# Nanobody substitutions against an ArsR/SmtB family regulator

Our target was a metalloregulator ArsR/SmtB family transcription factor from Peptostreptococcaceae.

Target sequence: MGKCIKCFDNNSLKNKVKEESLYYLAELFKICGDINRIKILFGLSEGEMCVCDIVNLLGMTQSAVSHQLRILKQSRLVKARKQGKSVYYSLDDNHIRQIFNCGLCHIEEKENY

Starting nanobody, numbered sequentially along the chain: QVQLVESGGGSVQAGGSLRLSCAASGSTSSIKVKAWFRQAPGKGREGVAVIAFAENYGDAVKGRFTISQDNAKNTLYLQMNSLKPEDTAMYYCAAANSLGLANLDRLLGAADYWGQGTQVTVSS

Backbone model:
Amino acid sequence: MGKCIKCFDNNSLKNKVKEESLYYLAELFKICGDINRIKILFGLSEGEMCVCDIVNLLGMTQSAVSHQLRILKQSRLVKARKQGKSVYYSLDDNHIRQIFNCGLCHIEEKENY
Amino acid sequence: QVQLVESGGGSVQAGGSLRLSCAASGSTSSIKVKAWFRQAPGKGREGVAVIAFAENYGDAVKGRFTISQDNAKNTLYLQMNSLKPEDTAMYYCAAANSLGLANLDRLLGAADYWGQGTQVTVSS
């Protein structure tokens, strides 16, 4: 089921969205507006990954990947889970997954009339 | 189902070059990671190169081999330069549906699709 799941009902954006929330939404998209962070989010959309897997995915240094992960975690786009000495990252919640998938659907939209 | 078919193998003298191709057919839109592996006589299969967002190479081929792809043609390539007799092996194309497999060691154990292989022989 590849549907975008909405947090709002029909016309919900017209129903008293707090201006403060619009500010934070703009900040969220600003953080997503980096190609390396988008690649990380895309990789994590399939499941959790350790830092070394993300390093291999992007071909960046471990310090550069760790820096990007800190930014994403601070923005609540990803979360971390420790298991022993390993740290695993995943998307913060299902809403983040839905936002990412909706964006990809739009970008990859085929001409299917 | 995805089918992978390698081509471009053959015999070449040391110092020479070859370019391998791997044509993918079927439901190829699910493929996220593509790679080349090789197996020399009497040895285990080893990773040569993998591509997803970035390229990674096995230590033995760094600087001499280049992995690339043409998504419009659903074709993966391996440019092999400065070939050595030690590069003699059967070369296999592999692919996976998960970005978490963009690592040659993980992909070796978990690739979703394998080709039949193409022989490369490098003579002294």

All structures and binding outcomes here were computed rather than measured.

## E55H

Summary for E55H: a predicted setback. The binder's E55, in CDR2, had no lasting contact with the target, yet with histidine there the complex could not be modelled reliably. The contacts did not explain why, and we kept the starting design as the parent sequence.

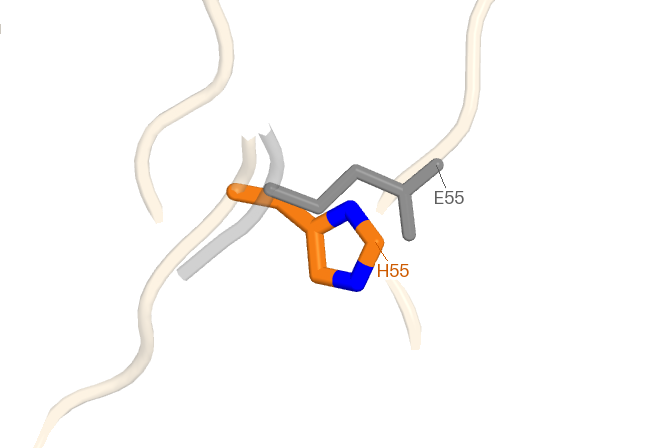
E55H, with no target residue near enough to draw; close-ups show old side chains in gray, new ones in orange and target residues in blue. Only one of the repeated predictions is pictured each time, with dashes for its possible hydrogen bonds; some don't hold up in repeat predictions, and the text doesn't count them.

## A54G, N103S and L104Y

Together, A54G, N103S and L104Y were likely an improvement. In CDR2, A54 had rested against the target's L58, whereas glycine formed a backbone-to-backbone hydrogen bond with the target's L57, as did the binder's F53. Perhaps glycine's flexibility let the loop settle closer.

In CDR3, N103 had leaned on the target's N56. The smaller serine lay against the target's C52 and D53, hydrogen-bonding to D53 through both backbone and side chain. Y104 grazed the target's N56, where leucine had made no lasting contact.

Elsewhere, the binder's V50 and A52 met the target's N56 and L57, respectively. The binder's N56 lost a hydrogen bond to the target's backbone, and its R106 lost packing against D53. We could not credit any one substitution, and all three entered the parent sequence.

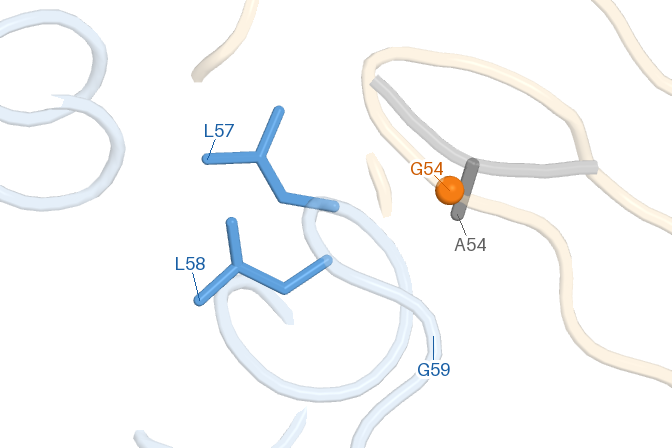
A54G beside target L57, L58 and G59.

## L99V, L101V and L108A

The complex with L99V, L101V and L108A was predicted to be tighter than with the parent sequence. All three shortened CDR3 side chains. L99 had touched the target's F42, G43, E46 and L57. Valine kept the hydrophobic partners, F42 and L57, and the backbone hydrogen bond to E46. Position 101 still only brushed the target's D53, and position 108 remained uninvolved. No new contact explained the gain, but we carried all three forward.

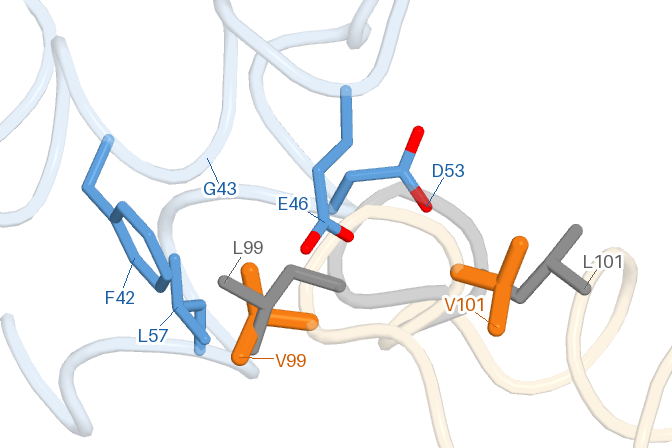
L99V and L101V with target F42, G43, E46, D53 and L57.

## F53G, G54D and S98N

With F53G, G54D and S98N, the nanobody was expected to bind far less strongly than the parent sequence, and no dependable pose emerged. The binder's F53 had nestled among the target's helical K39, F42, L57 and L58, and glycine offered nothing to replace its ring. Aspartate may have strained the backbone where G54 bonded to L57, while asparagine may have disturbed the hydrogen bond from S98, in CDR3, to the target's E46. We kept none of them.

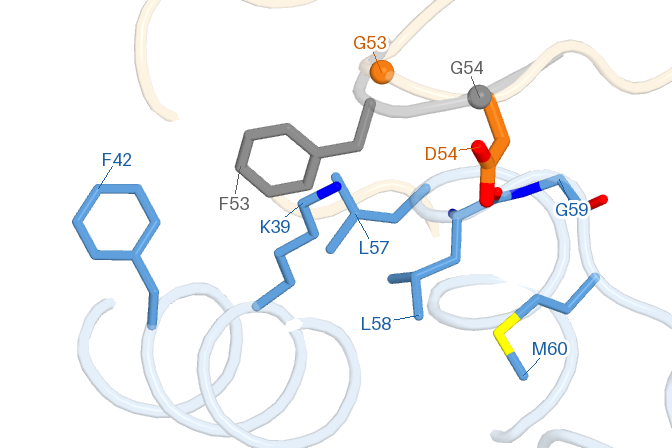
F53G and G54D laid onto the earlier pose, near target K39, F42, L57, L58 and G59.

## A52N, E55I and V99G

Summary for A52N, E55I and V99G: a large predicted setback, with no trustworthy complex. The binder's A52 had touched the target's L57, and its V99 both F42 and L57. A polar asparagine and a bare glycine plausibly served that hydrophobic patch poorly. E55 had only skimmed the target's G59, so isoleucine's role was unclear. The parent sequence stayed.

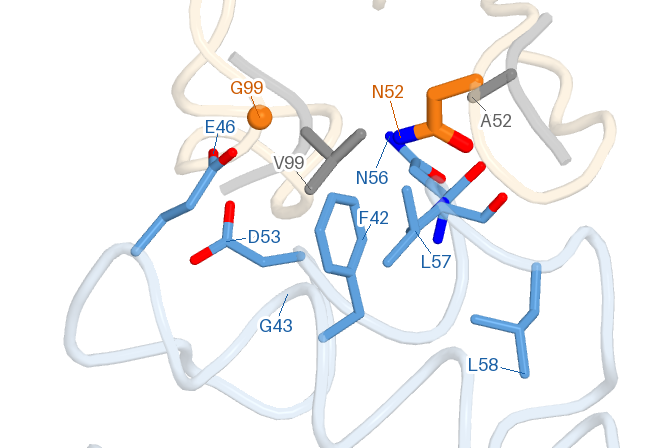
V99G and A52N laid onto the earlier pose, near target F42, E46, N56 and L57.

## F53N, G100N and S103Q

F53N, G100N and S103Q were likely a major setback, leaving the pose uncertain. The binder's F53 gave up its aromatic surface for a small amide. G100, in CDR3, had offered a backbone hydrogen bond to the target's E46, and S103 had fitted against the target's C52 and D53. Larger side chains may have crowded either spot, and we dropped the set.

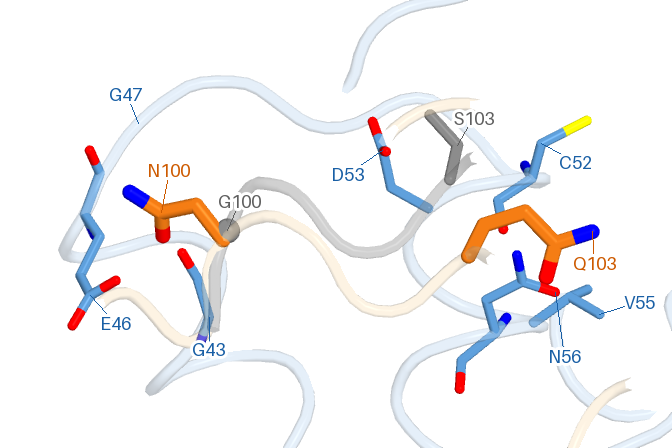
G100N and S103Q laid onto the earlier pose, near target E46, C52, D53 and N56.

## F53Y, N56V and S103R

The complex with F53Y, N56V and S103R was predicted to be much weaker than with the parent sequence, and its geometry was unresolved. Tyrosine kept the ring at binder position 53 but added a hydroxyl. Valine lacked the amide of the binder's N56, which had hydrogen-bonded to the target's N56. Arginine might have complemented the target's D53 in charge, but was far bulkier than serine. We could not separate these effects, and none was retained.

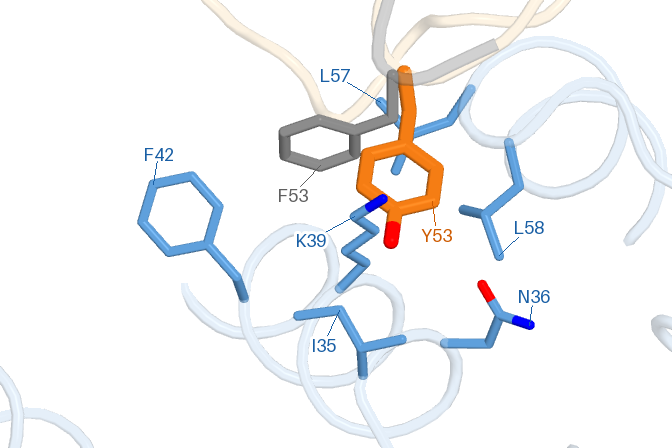
F53Y laid onto the earlier pose, near target K39, F42, L57 and L58.

## F53R, A102S and S103T

For F53R, A102S and S103T, modelled binding fell far below that of the parent sequence, without a credible pose. Arginine put a positive charge where the binder's F53 had met hydrophobic residues and the target's K39. A102, in CDR3, had touched the target's N56 and L57, with a backbone hydrogen bond to N56, and serine made it more polar. Threonine kept the hydroxyl of S103 but added a branch. Any of these could have contributed, and we kept none.

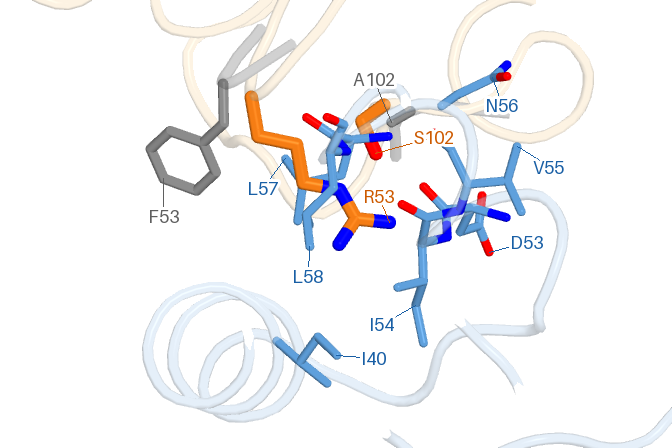
F53R and A102S laid onto the earlier pose, near target D53, N56, L57 and L58.

## V50H, A52W and S103Y

Summary for V50H, A52W and S103Y: a large predicted setback, again with no reliable placement. These small binder residues had lain against the target's N56, its L57, and its C52 and D53, respectively. Rings at all three sites probably needed more room than the surface offered, so the parent sequence stood.

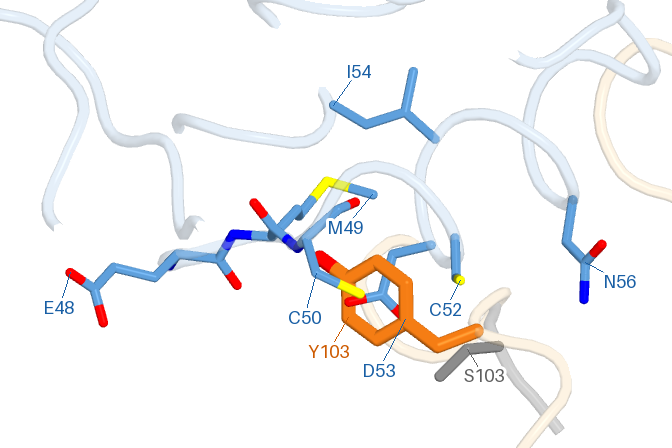
S103Y laid onto the earlier pose, near target C50, C52, D53 and N56.

## S29R

S29R was likely a wash. Neither serine nor arginine at this CDR1 position engaged the target consistently. The binder's V99 picked up contacts with the target's G43 and E46, and its A102 gained a backbone hydrogen bond to D53, without a clear predicted benefit. We kept serine.

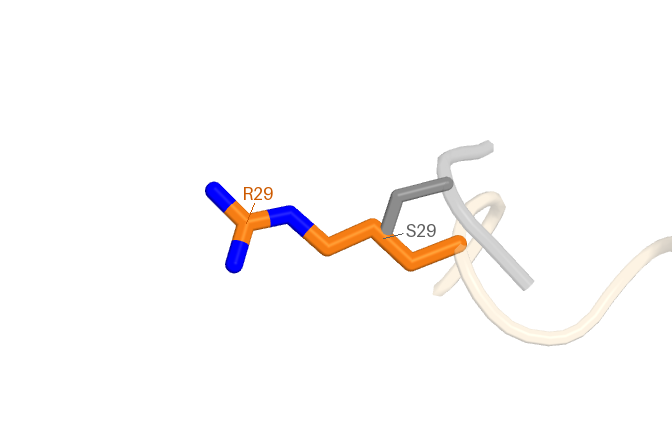
S29R, with no target residue near enough to draw.

## F53P

The F53P complex was predicted to be far weaker than that of the parent sequence, and could not be modelled with confidence. Here we saw binder position 53 changed alone. Proline lacked both the aromatic ring and a backbone NH, so it probably compromised the packing around the target's F42 and may have disrupted the backbone pairing with L57. Phenylalanine stayed.

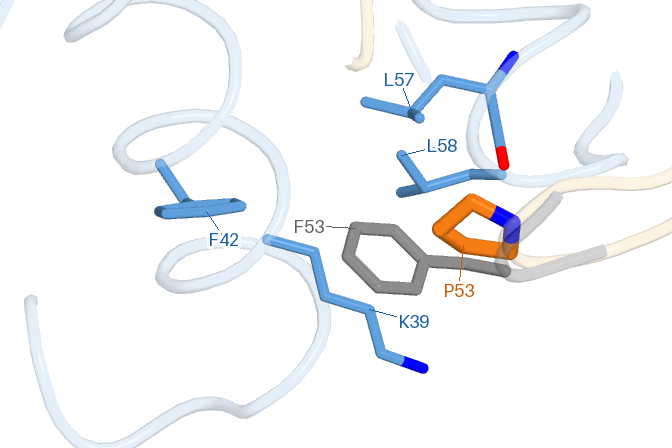
F53P laid onto the earlier pose, near target K39, F42, L57 and L58.

## R106E

With R106E, the nanobody was expected to bind much less strongly than the parent sequence, and no convincing pose was found. R106, in CDR3, had formed a salt bridge with the target's D53. Reversing the charge presumably turned attraction into repulsion, so we kept arginine.

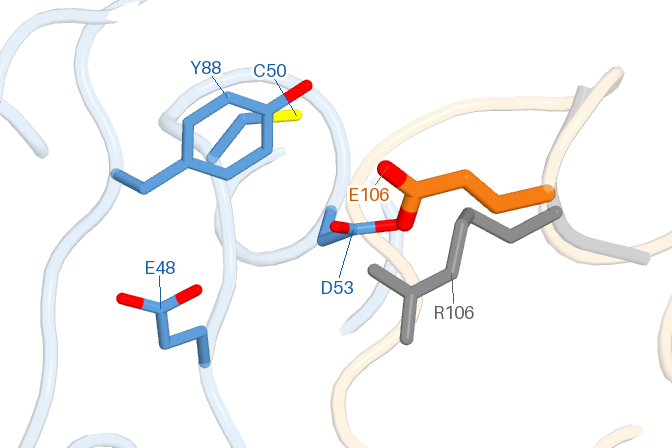
R106E laid onto the earlier pose, near target E48, C50, D53 and Y88.

## F53D

Summary for F53D: a large predicted setback, with the pose left in doubt. A short, charged side chain replaced the binder's ring beside the target's F42, L57 and L58. The target's nearby K39 apparently could not compensate, suggesting that hydrophobic coverage mattered more here than opposite charges. The parent sequence was unchanged.

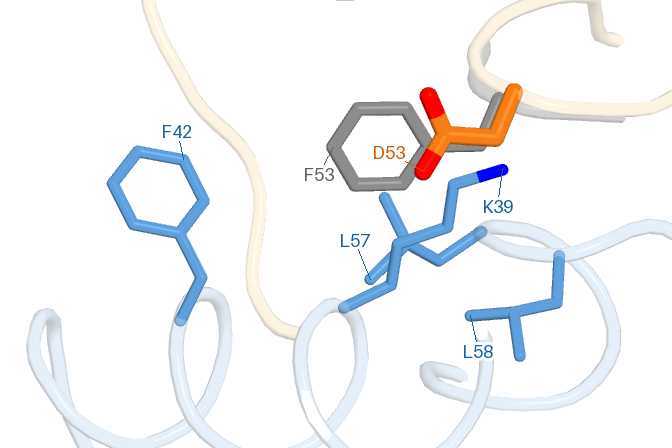
F53D laid onto the earlier pose, near target K39, F42, L57 and L58.

## A96R

A96R was likely a large improvement. Yet neither residue at this position, at the start of CDR3, made lasting contact with the target. Instead, the binder's R106 regained packing against the target's D53, and its A102 added a backbone hydrogen bond to that residue. Arginine may have helped shape the loop, but the same hydrogen bond had appeared with S29R to no clear benefit, so the contacts did not fully explain the gain. A96R joined the parent sequence.

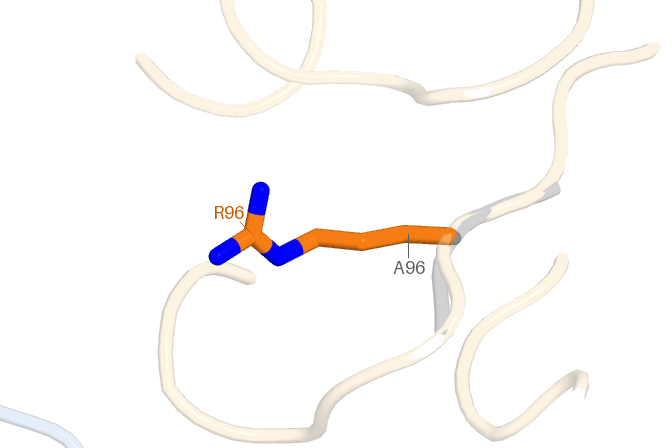
A96R, with no target residue near enough to draw.

## F53W, G54K and A102Y

The complex with F53W, G54K and A102Y was predicted to be much weaker than with the parent sequence. Tryptophan retained the target's F42 and L57 and reached G43 and L58, but lost K39 and the backbone bond to L57. Lysine kept its own backbone bond to L57 and touched L58. Tyrosine preserved alanine's contacts, reached the target's M49 and hydrogen-bonded to E46.

Meanwhile, the binder's N56 gained a bond to the backbone of the target's V55. But the binder's S98 and V99 lost their hydrogen bonds to E46, and V99 traded packing with F42 for E46. The added bulk may have displaced CDR3, and we set the design aside.

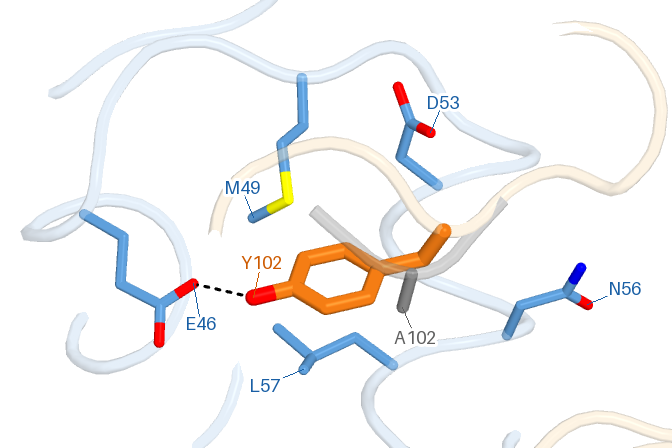
A102Y with target E46, M49, D53, N56 and L57.

## S103P

For S103P, computed binding was far weaker than for the parent sequence, with no dependable pose. Proline had neither the hydroxyl nor the backbone NH of the binder's serine, so it probably forfeited the hydrogen bonds to the target's D53. We kept serine.

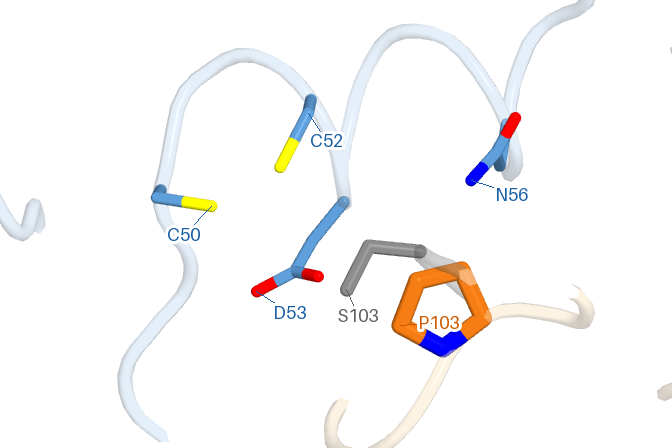
S103P laid onto the earlier pose, near target C50, C52, D53 and N56.

## What this target favored

The best design carried A54G, A96R, L99V, L101V, N103S, L104Y and L108A. It was predicted to bind far better than the starting nanobody, with a confidently modelled interface.

Final sequence: QVQLVESGGGSVQAGGSLRLSCAASGSTSSIKVKAWFRQAPGKGREGVAVIAFGENYGDAVKGRFTISQDNAKNTLYLQMNSLKPEDTAMYYCAARNSVGVASYDRLAGAADYWGQGTQVTVSS

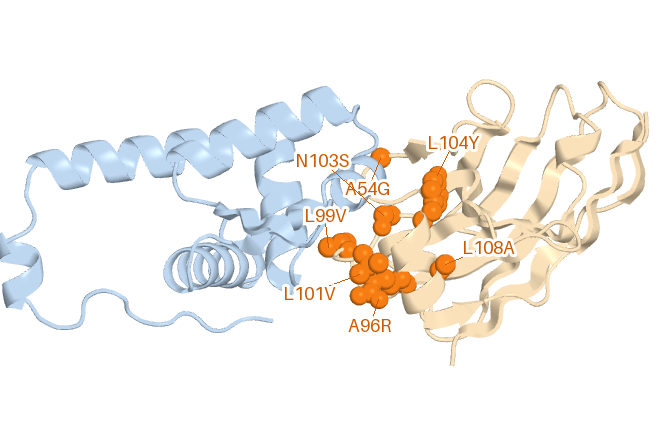
The final complex, with the target in pale blue, the binder in pale orange and side chains that differ from the start as orange spheres.

The predictions favored covering the target's F42 and L57 with phenylalanine at binder position 53, supported by compact hydrophobic residues at 52, 99 and 102. Glycine at 54 accompanied backbone pairing with L57, while the binder's V50 and N56 met the target's N56.

Around that patch, the predictions favored polar partners for the target's acidic residues. Its E46 took hydrogen bonds from the binder's S98 and the backbone of V99 and G100. Its D53 was held by the backbone of A102, a small hydrogen-bonding serine at 103 and a positive arginine at 106. Arginine was also favored at 96, apparently indirectly.

The clearest things to avoid were proline or aspartate at binder position 53, proline at 103 and a negative charge at 106. Histidine at 55 was disfavored too. Designs that enlarged the small interface residues of the later parent sequences fared poorly in prediction, although those substitutions always came in groups.